Scientist: Which surface of this ferredoxin from Pseudomonadota does our minibinder cover?

The target sequence is: MPRGCKCKGHIMISVTFITNDNKVLQGPENSNLLRISLRGQGGIPFKCGGGLCGTCKCRIEQGQEHVDAVKPKERKHLSDEQIDQGYRMACQTFVNGDVSVSW

The starting binder is: SGSSKTGLSPDEIDALLDSIAAGIKKTIDDNKGLSKKEILKILRKVVIKKLGGKISEKAVAKIIAAQIKEADEMSDDQIVEDVLEQAYVKLYQQ

Predicted structure:
Amino acid sequence: MPRGCKCKGHIMISVTFITNDNKVLQGPENSNLLRISLRGQGGIPFKCGGGLCGTCKCRIEQGQEHVDAVKPKERKHLSDEQIDQGYRMACQTFVNGDVSVSW
Amino acid sequence: SGSSKTGLSPDEIDALLDSIAAGIKKTIDDNKGLSKKEILKILRKVVIKKLGGKISEKAVAKIIAAQIKEADEMSDDQIVEDVLEQAYVKLYQQ
Repeated sequence: MPRGCKCKGHIMISVTFITNDNKVLQGPENSNLLRISLRGQGGIPFKCGGGLCGTCKCRIEQGQEHVDAVKPKERKHLSDEQIDQGYRMACQTFVNGDVSVSW
Repeated sequence: SGSSKTGLSPDEIDALLDSIAAGIKKTIDDNKGLSKKEILKILRKVVIKKLGGKISEKAVAKIIAAQIKEADEMSDDQIVEDVLEQAYVKLYQQ
């Protein structure tokens, strides 16, 4: 499967936004979580988009295995305990399978 | 409500971000002999030009300054993505 390609017809992933009445939005593989939320009005809080302010904090409730690794920027806003509980900064999180999120 | 929106559709924002991404990648490629700090200063000018005033020059400078602070361990792709996501947020908020 090609990577980084914008070709149509590739596998779509689904994000369930639990805190927004389980709204479901879709994006291609390796989609930025905050961008999916912004484009489809998923409802994740935001300010900066660059991992600087801590506002886009969310918790991956299901599908943790489908998100990329926690980044150094995120550790400025998330404690080790929060990371263990599945918290991520949405703006730093890329999704490659179905997930559900709350905030 | 009273939000400050640019009037751009999501598809128009995506197209603008594609243009910015291309500009960032070309700038990095053309300037591989410079430090990342110097490349990021050039990127500020490129991003401002591509945005055509949709985001203030001050806001772009802040986006770039944030990248300079985090640049040491970031790949070129990570720099591109972080600048794009910050620009997306600003375009959405305005």

Colleague: It covers the target's basic R35, R39, K73 and K76, hydrophobic L38, F46, L52 and F94, polar N32, and a loop through C48, G49 and G50. Binder helix 4 makes most of the contacts, helped by helices 1 and 3. The structures and binding effects, however believable, are computed rather than measured.

Scientist: Which way does binding move with binder mutations D to Y at position 82, Q to V at 86 and Q to F at 93?

Colleague: Downward, in the prediction. Originally, D82 forms a salt bridge with target K73, Q86 rests on target G49 and G50, and Q93 meets target F46. Losing the bridge may contribute, but the mutant cannot be placed reliably. The start remains our working design, which only a better mutant replaces.

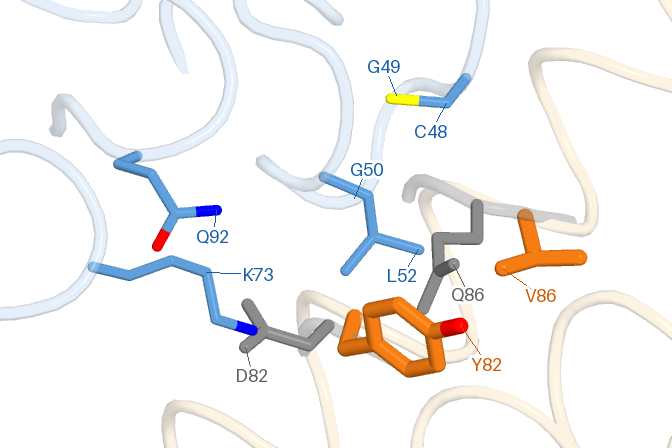
D to Y at 82 and Q to V at 86 near target G49, G50 and K73, with old side chains gray, new ones orange and target residues blue. Here and below, any dashes link polar atoms that lie close in one sampled model; the text goes by what most predictions agree on, which may be fewer bonds.

Scientist: Sum up the effect of Q to W at position 67 with V to Q at 89.

Colleague: A steep predicted decline. Q67 only grazes target K73, whereas V89 sits against target F46, C48 and G49. A polar amide may suit that patch poorly, or tryptophan may be too bulky; there is no dependable structure to decide.

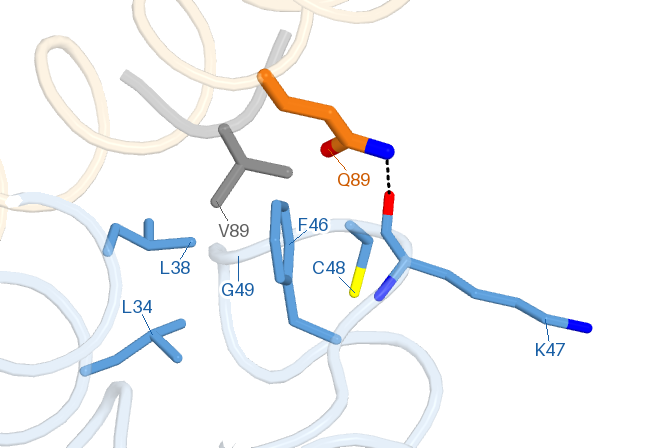
V to Q at 89 near target F46, C48 and G49.

Scientist: Is binding diminished by D to E at position 14 with D to Q at 82?

Colleague: Yes, it is predicted to weaken. D14 pairs with target R39, and D82 with target K73. Glutamate keeps the first charge on a longer arm, while glutamine removes the second. The new contacts are uncertain, and either could be responsible.

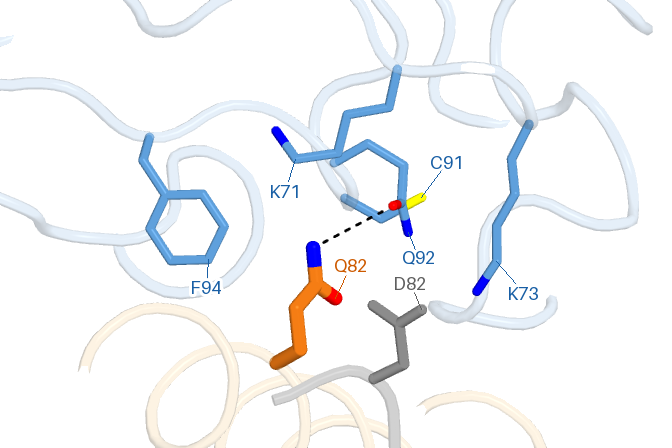
D to Q at 82 near target K73 and Q92.

Scientist: Where does binding go with D to A at position 11 and E to D at 85?

Colleague: Nowhere; the prediction stays flat. Alanine gives up a salt bridge to target R39. The shorter D85 keeps the bridge to target R35 and hydrogen bonds to target N32, while binder E81 also picks up that arginine. Gains and losses may cancel.

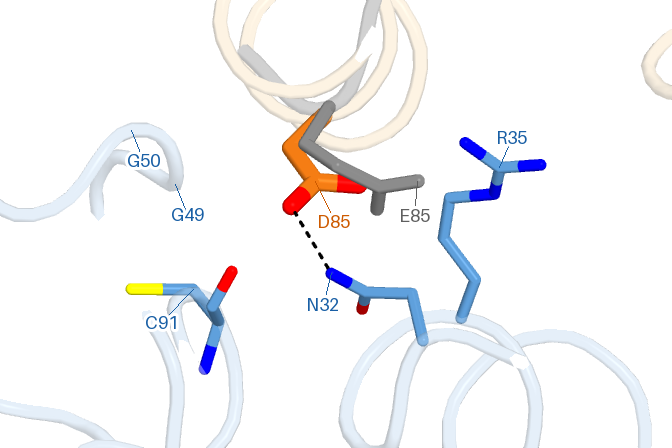
E to D at 85 near target N32, R35 and G49.

Scientist: Briefly, what follows from P to W at position 10, Y to D at 88 and V to K at 89?

Colleague: A large drop in computed binding. P10 lies against target R39, Y88 against target R35 and L38, and V89 against target F46. The mutant's placement is unresolved, but putting charges against hydrophobic surface is plausibly costly, since they must shed water.

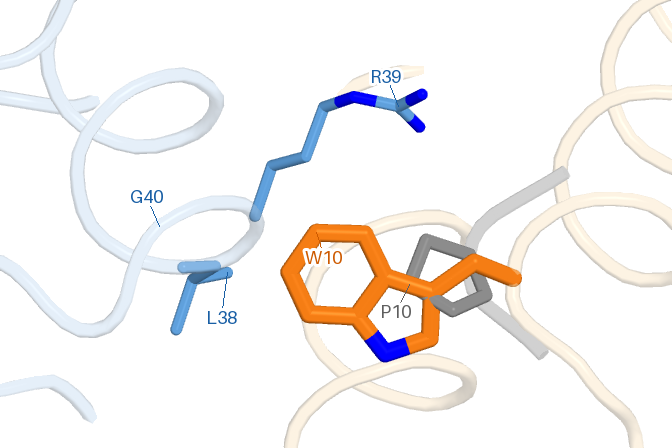
P to W at 10, overlaid on the working design's pose near target L38 and R39.

Scientist: Does binding suffer with D to N at position 82 and V to A at 89?

Colleague: No, it is predicted to be undiminished. N82 loses the salt bridge and merely brushes target K73 and Q92. A89 still reaches target F46, but no longer C48 or G49. The contacts don't explain this tolerance, though neither original side chain appears indispensable.

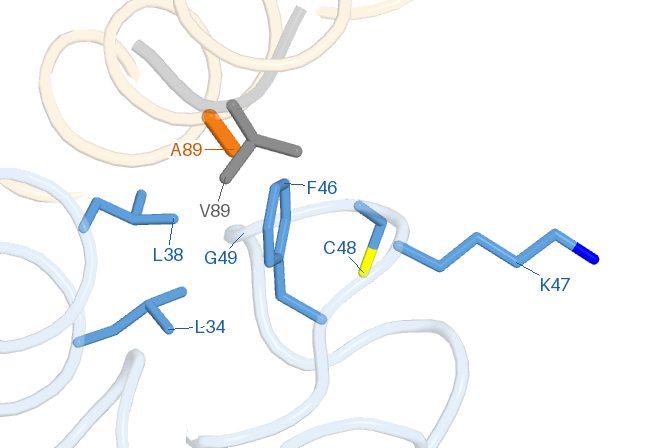
V to A at 89 near target F46, C48 and G49.

Scientist: Which direction does binding take with D to Y at position 14, D to N at 18 and Q to L at 93?

Colleague: It holds level, as modelled. Y14 trades a salt bridge for packing along target R35 and R39, N18 skims target R35, and L93 keeps the contact with target F46. Binder E81 gains a bridge to target R35, perhaps compensating.

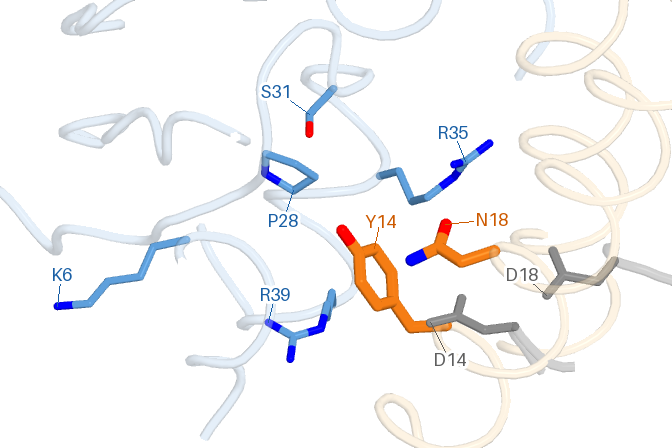
D to Y at 14 and D to N at 18 near target R35 and R39.

Scientist: Give me a verdict on the predicted effect of E to Q at position 70, E to Y at 85 and Y to M at 92.

Colleague: Decline. E70 bridges to target K76, E85 to target R35, and Y92 covers target L38 and F46. Removing both acids may weaken attraction to this basic surface, although the mutant has no trustworthy pose to confirm it.

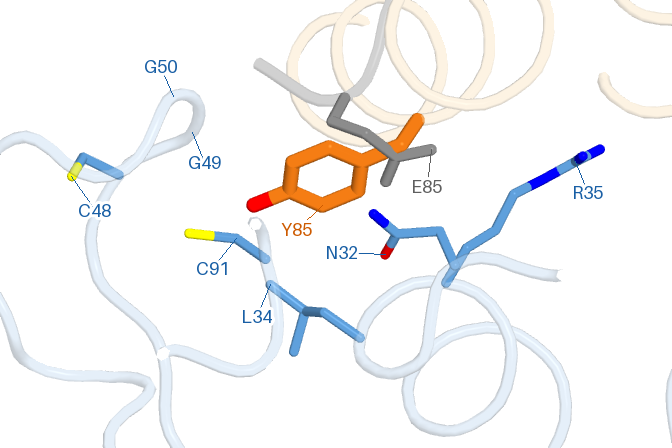
E to Y at 85 near target N32, R35 and G49.

Scientist: Is binding reduced by D to A at position 14 with E to I at 85?

Colleague: No, it is computed to be about the same. Both positions lose their salt bridges, and binder D11 loses its own to target R39. However, I85 nestles against target L34, G49 and C91, and binder E81 bridges to target R35. Position 85 apparently can manage without a charge.

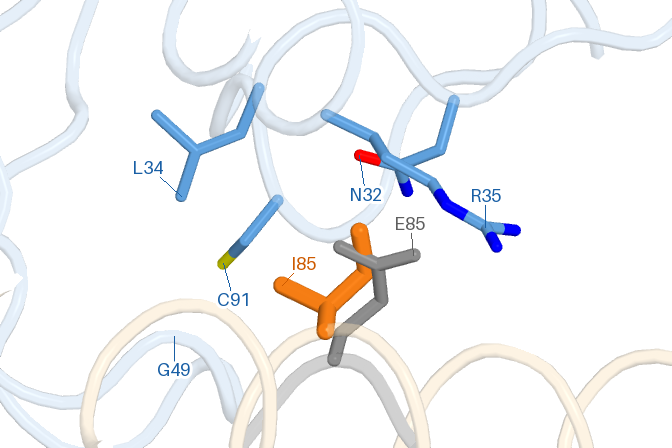
E to I at 85 near target L34, G49 and C91.

Scientist: How does binding shift with E to I at position 81 and V to L at 89?

Colleague: Downward, by prediction. E81 lies on target F94, and V89 fits against target F46, C48 and G49. The larger leucine might crowd that loop, or position 81 might dislike a side chain branched near its backbone. The new geometry is too uncertain to tell.

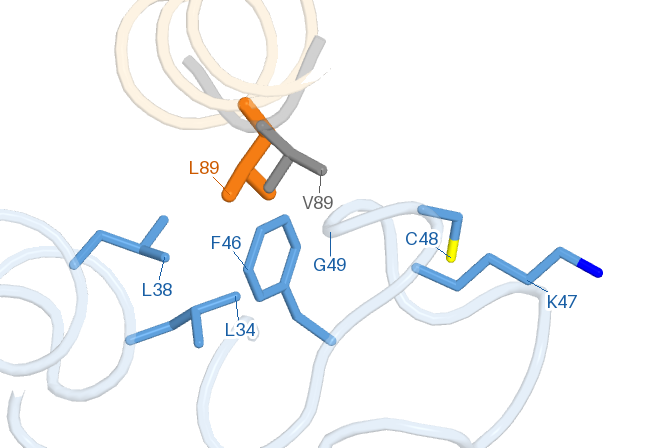
V to L at 89 near target F46, C48 and G49.

Scientist: In short, what comes of D to E at position 82 with Y to R at 92?

Colleague: A sharp predicted decline. Glutamate lengthens the acid that pairs with target K73. Arginine replaces a ring on target L38 and F46, bringing positive charge toward an already basic surface. That mismatch is plausible, but no reliable structure backs it.

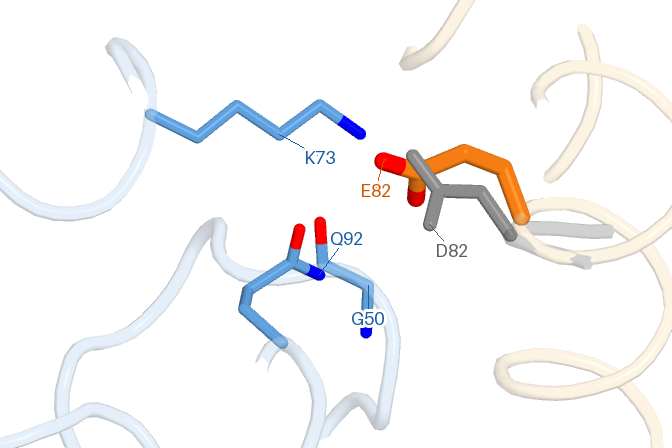
D to E at 82, overlaid on the working design's pose near target G50, K73 and Q92.

Scientist: Is binding diminished with D to F at position 82 and Y to L at 92?

Colleague: Yes, greatly, in the prediction. Phenylalanine puts a bulky nonpolar ring where aspartate meets target K73, while leucine offers target L38 and F46 a smaller hydrophobic partner. The placement is unclear. Still, only the mutant with similarly sized asparagine at 82 has held level, suggesting that site prefers something small and polar.

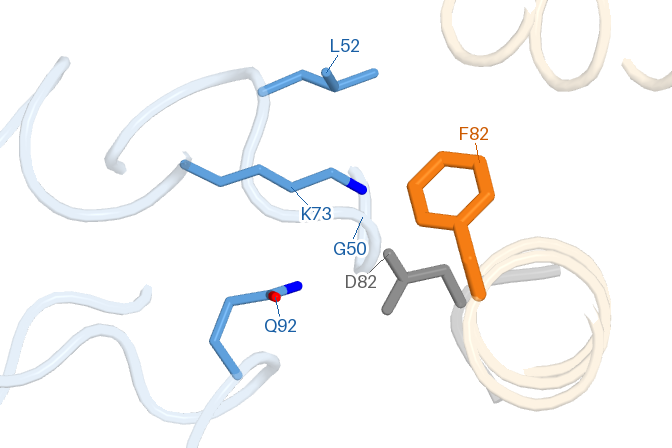
D to F at 82, overlaid on the working design's pose near target G50, L52 and K73.

Scientist: Which way does binding go with E to L at position 81 and Q to H at 86?

Colleague: Neither way; modelled binding is flat. L81 rests on target F94 as glutamate does. H86 stays against target G49 and G50 and adds a hydrogen bond to the target's C48 backbone. That bond may simply replace one made with water.

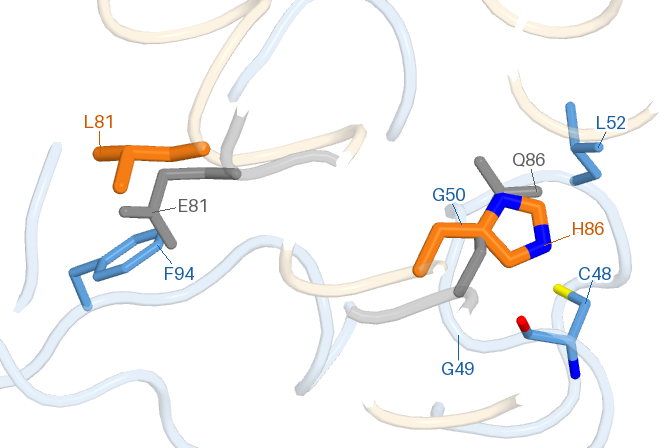
Q to H at 86 and E to L at 81 near target C48, G49, G50 and F94.

Scientist: Describe briefly the consequence of E to N at both positions 81 and 85.

Colleague: A large predicted improvement. Previously, the glutamates offer packing and a salt bridge from position 85 to target R35. Now both asparagines hydrogen bond to target N32, R35 and the backbone of C91. N85 also bonds to the target's G49 backbone, N81 stays on target F94, and binder Q67 gains a bond to the target's G50 backbone.

Short amides can both donate and accept hydrogen bonds, which probably suits this exposed backbone. Neither mutation is tested alone, so they share the credit, and both enter the working design.

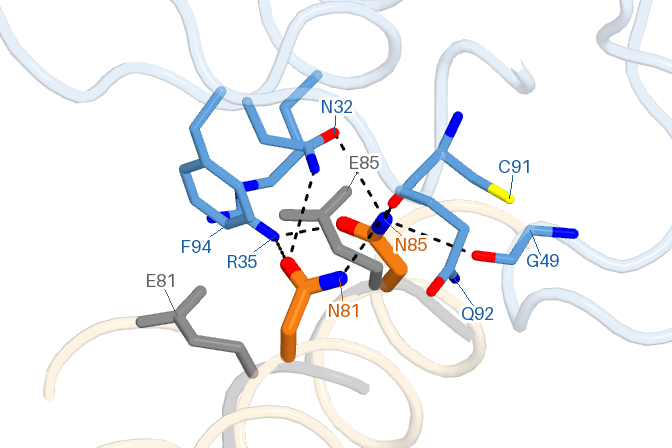
E to N at 81 and 85 near target N32, R35, G49, C91 and F94.

Scientist: Against that design, does binding fall with P to D at position 10 and Q to S at 78?

Colleague: No, it is expected to hold. D10 leans more fully on target R39 than proline does, while S78 drops glutamine's glancing contacts around target K71 and Q92. These seem to be peripheral changes, and neither is kept.

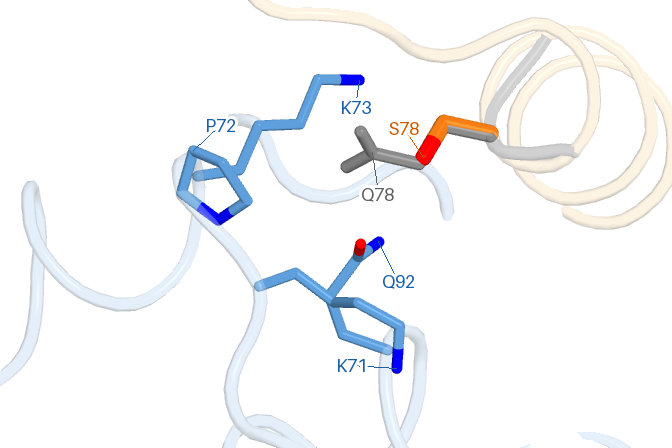
Q to S at 78 near target K71, P72, K73 and Q92.

Scientist: Where does binding move with Q to M at position 86 and Y to Q at 88?

Colleague: Upward, as computed. M86 keeps the contact with target G50 and extends to target L52, a natural partner for a flexible nonpolar chain. Q88 preserves tyrosine's packing against target R35 and L38 and hydrogen bonds to that arginine's backbone. Binder D14, L17 and D18 also engage target R35, while the binder's N81 and N85 release their bonds to it. The exchange appears favorable overall, and both mutations carry forward.

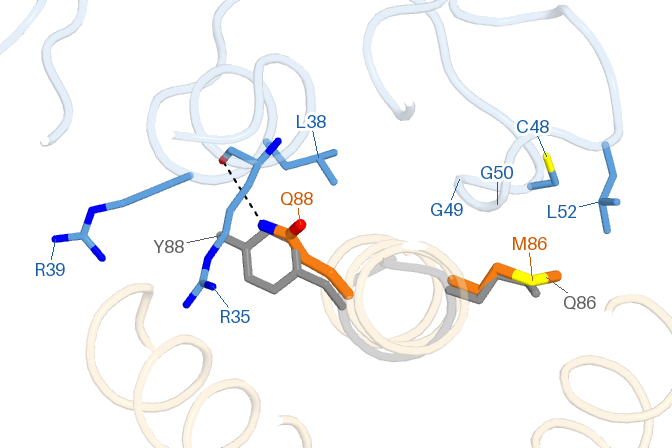
Q to M at 86 and Y to Q at 88 near target R35, L38, G50 and L52.

Scientist: What is the short verdict on Q to W at position 67 with Y to W at 92?

Colleague: A large predicted decline. W67 keeps the bond to the target's G50 backbone and gains packing on target L52, but loses a hydrogen bond to target K73. W92 touches target L38, as tyrosine does. Meanwhile, binder helix 1 loses contacts with target R35 and R39, so the bigger rings may nudge the binder out of position.

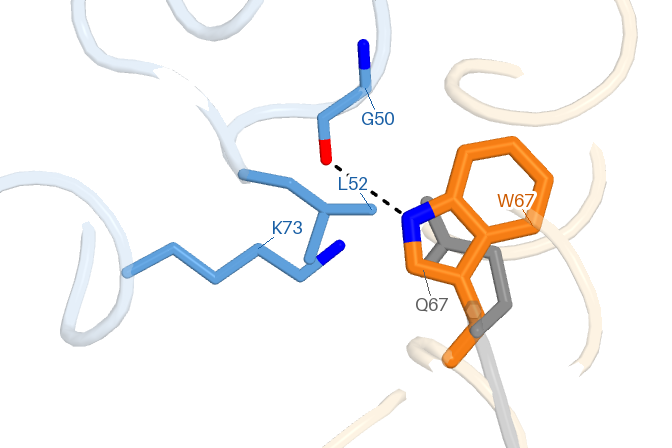
Q to W at 67 near target G50, L52 and K73.

Scientist: Is binding lessened by D to E at position 14, Q to T at 67 and Q to D at 78?

Colleague: Yes, predicted binding is weaker. E14 retains the bridges to target R35 and R39, and D78 settles against target K71. The shorter T67, however, loses glutamine's hydrogen bonds to target G50 and K73, and binder D11 loses its bridge to target R39. Those losses are the likely cost.

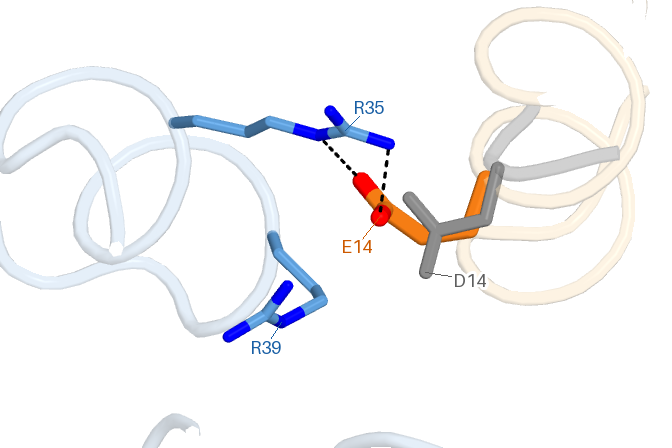
D to E at 14 near target R35 and R39.

Scientist: Which direction does binding move with E to M at position 73, L to T at 84 and Y to L at 92?

Colleague: Upward, the prediction says. In a binder loop, M73 exchanges a salt bridge with target K76 for packing across target P72, K73 and K76. Proline rings and lysine stems offer nonpolar surface, which may suit methionine. T84 loses a faint contact with target R35, L92 stays on target L38, and binder Q78 gains a hydrogen bond to target Q92.

All three are kept, with no separate credit. Leucine's acceptance here suggests that phenylalanine at 82 is the greater liability in their earlier pairing.

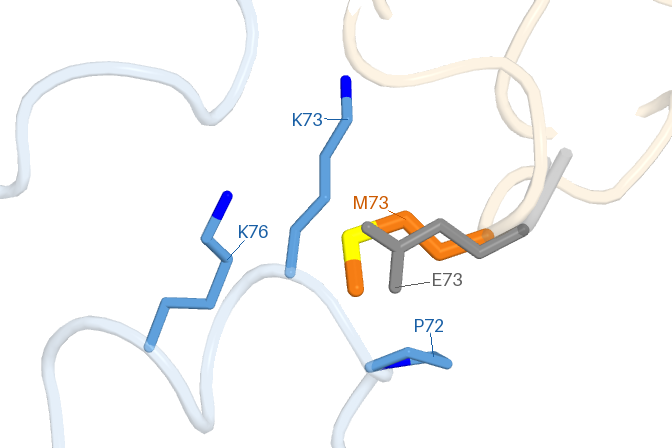
E to M at binder position 73 near target P72, K73 and K76.

Scientist: Which design ranks highest overall?

Colleague: This working design, with M73, N81, T84, N85, M86, Q88 and L92. Its interface is confidently modelled, and it is predicted to bind far better than the start.

Its sequence is: SGSSKTGLSPDEIDALLDSIAAGIKKTIDDNKGLSKKEILKILRKVVIKKLGGKISEKAVAKIIAAQIKEADMMSDDQIVNDVTNMAQVKLLQQ

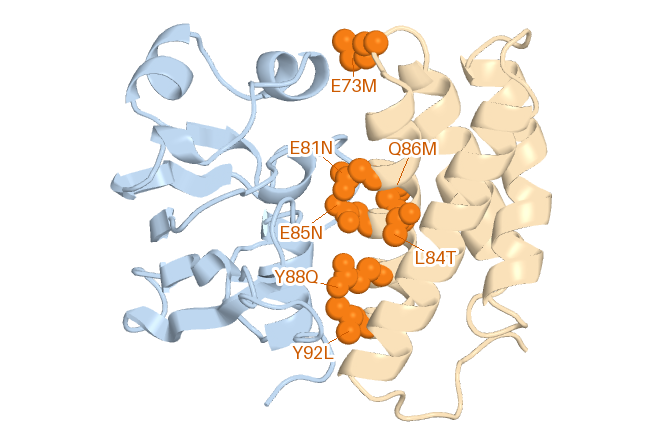
The whole final complex, with the target pale blue, the binder pale orange and side chains that differ from the start as orange spheres.

Scientist: So what does this target want from a binder?

Colleague: The predictions favor short amides at binder positions 81 and 85, bonding to target N32 and the C91 backbone. They also favor a small polar residue at 82 beside target K73, and glutamine at 67 to reach the target's G50 backbone. Around these, the best design places methionine at 86 on target L52, methionine at 73 along the target's lysines, and a compact nonpolar residue at 89 on target F46. Binder Q88 and L92 cover target L38, while acids at 11, 14 and 18 meet the target's arginines.

Because the mutations come in groups, the warnings are inferences. The predictions disfavor mutants with longer or aromatic side chains at 82, tryptophan or threonine at 67, anything larger than valine at 89, and charges at 88, 89 or 92, where the binder faces the target's hydrophobic L38 and F46.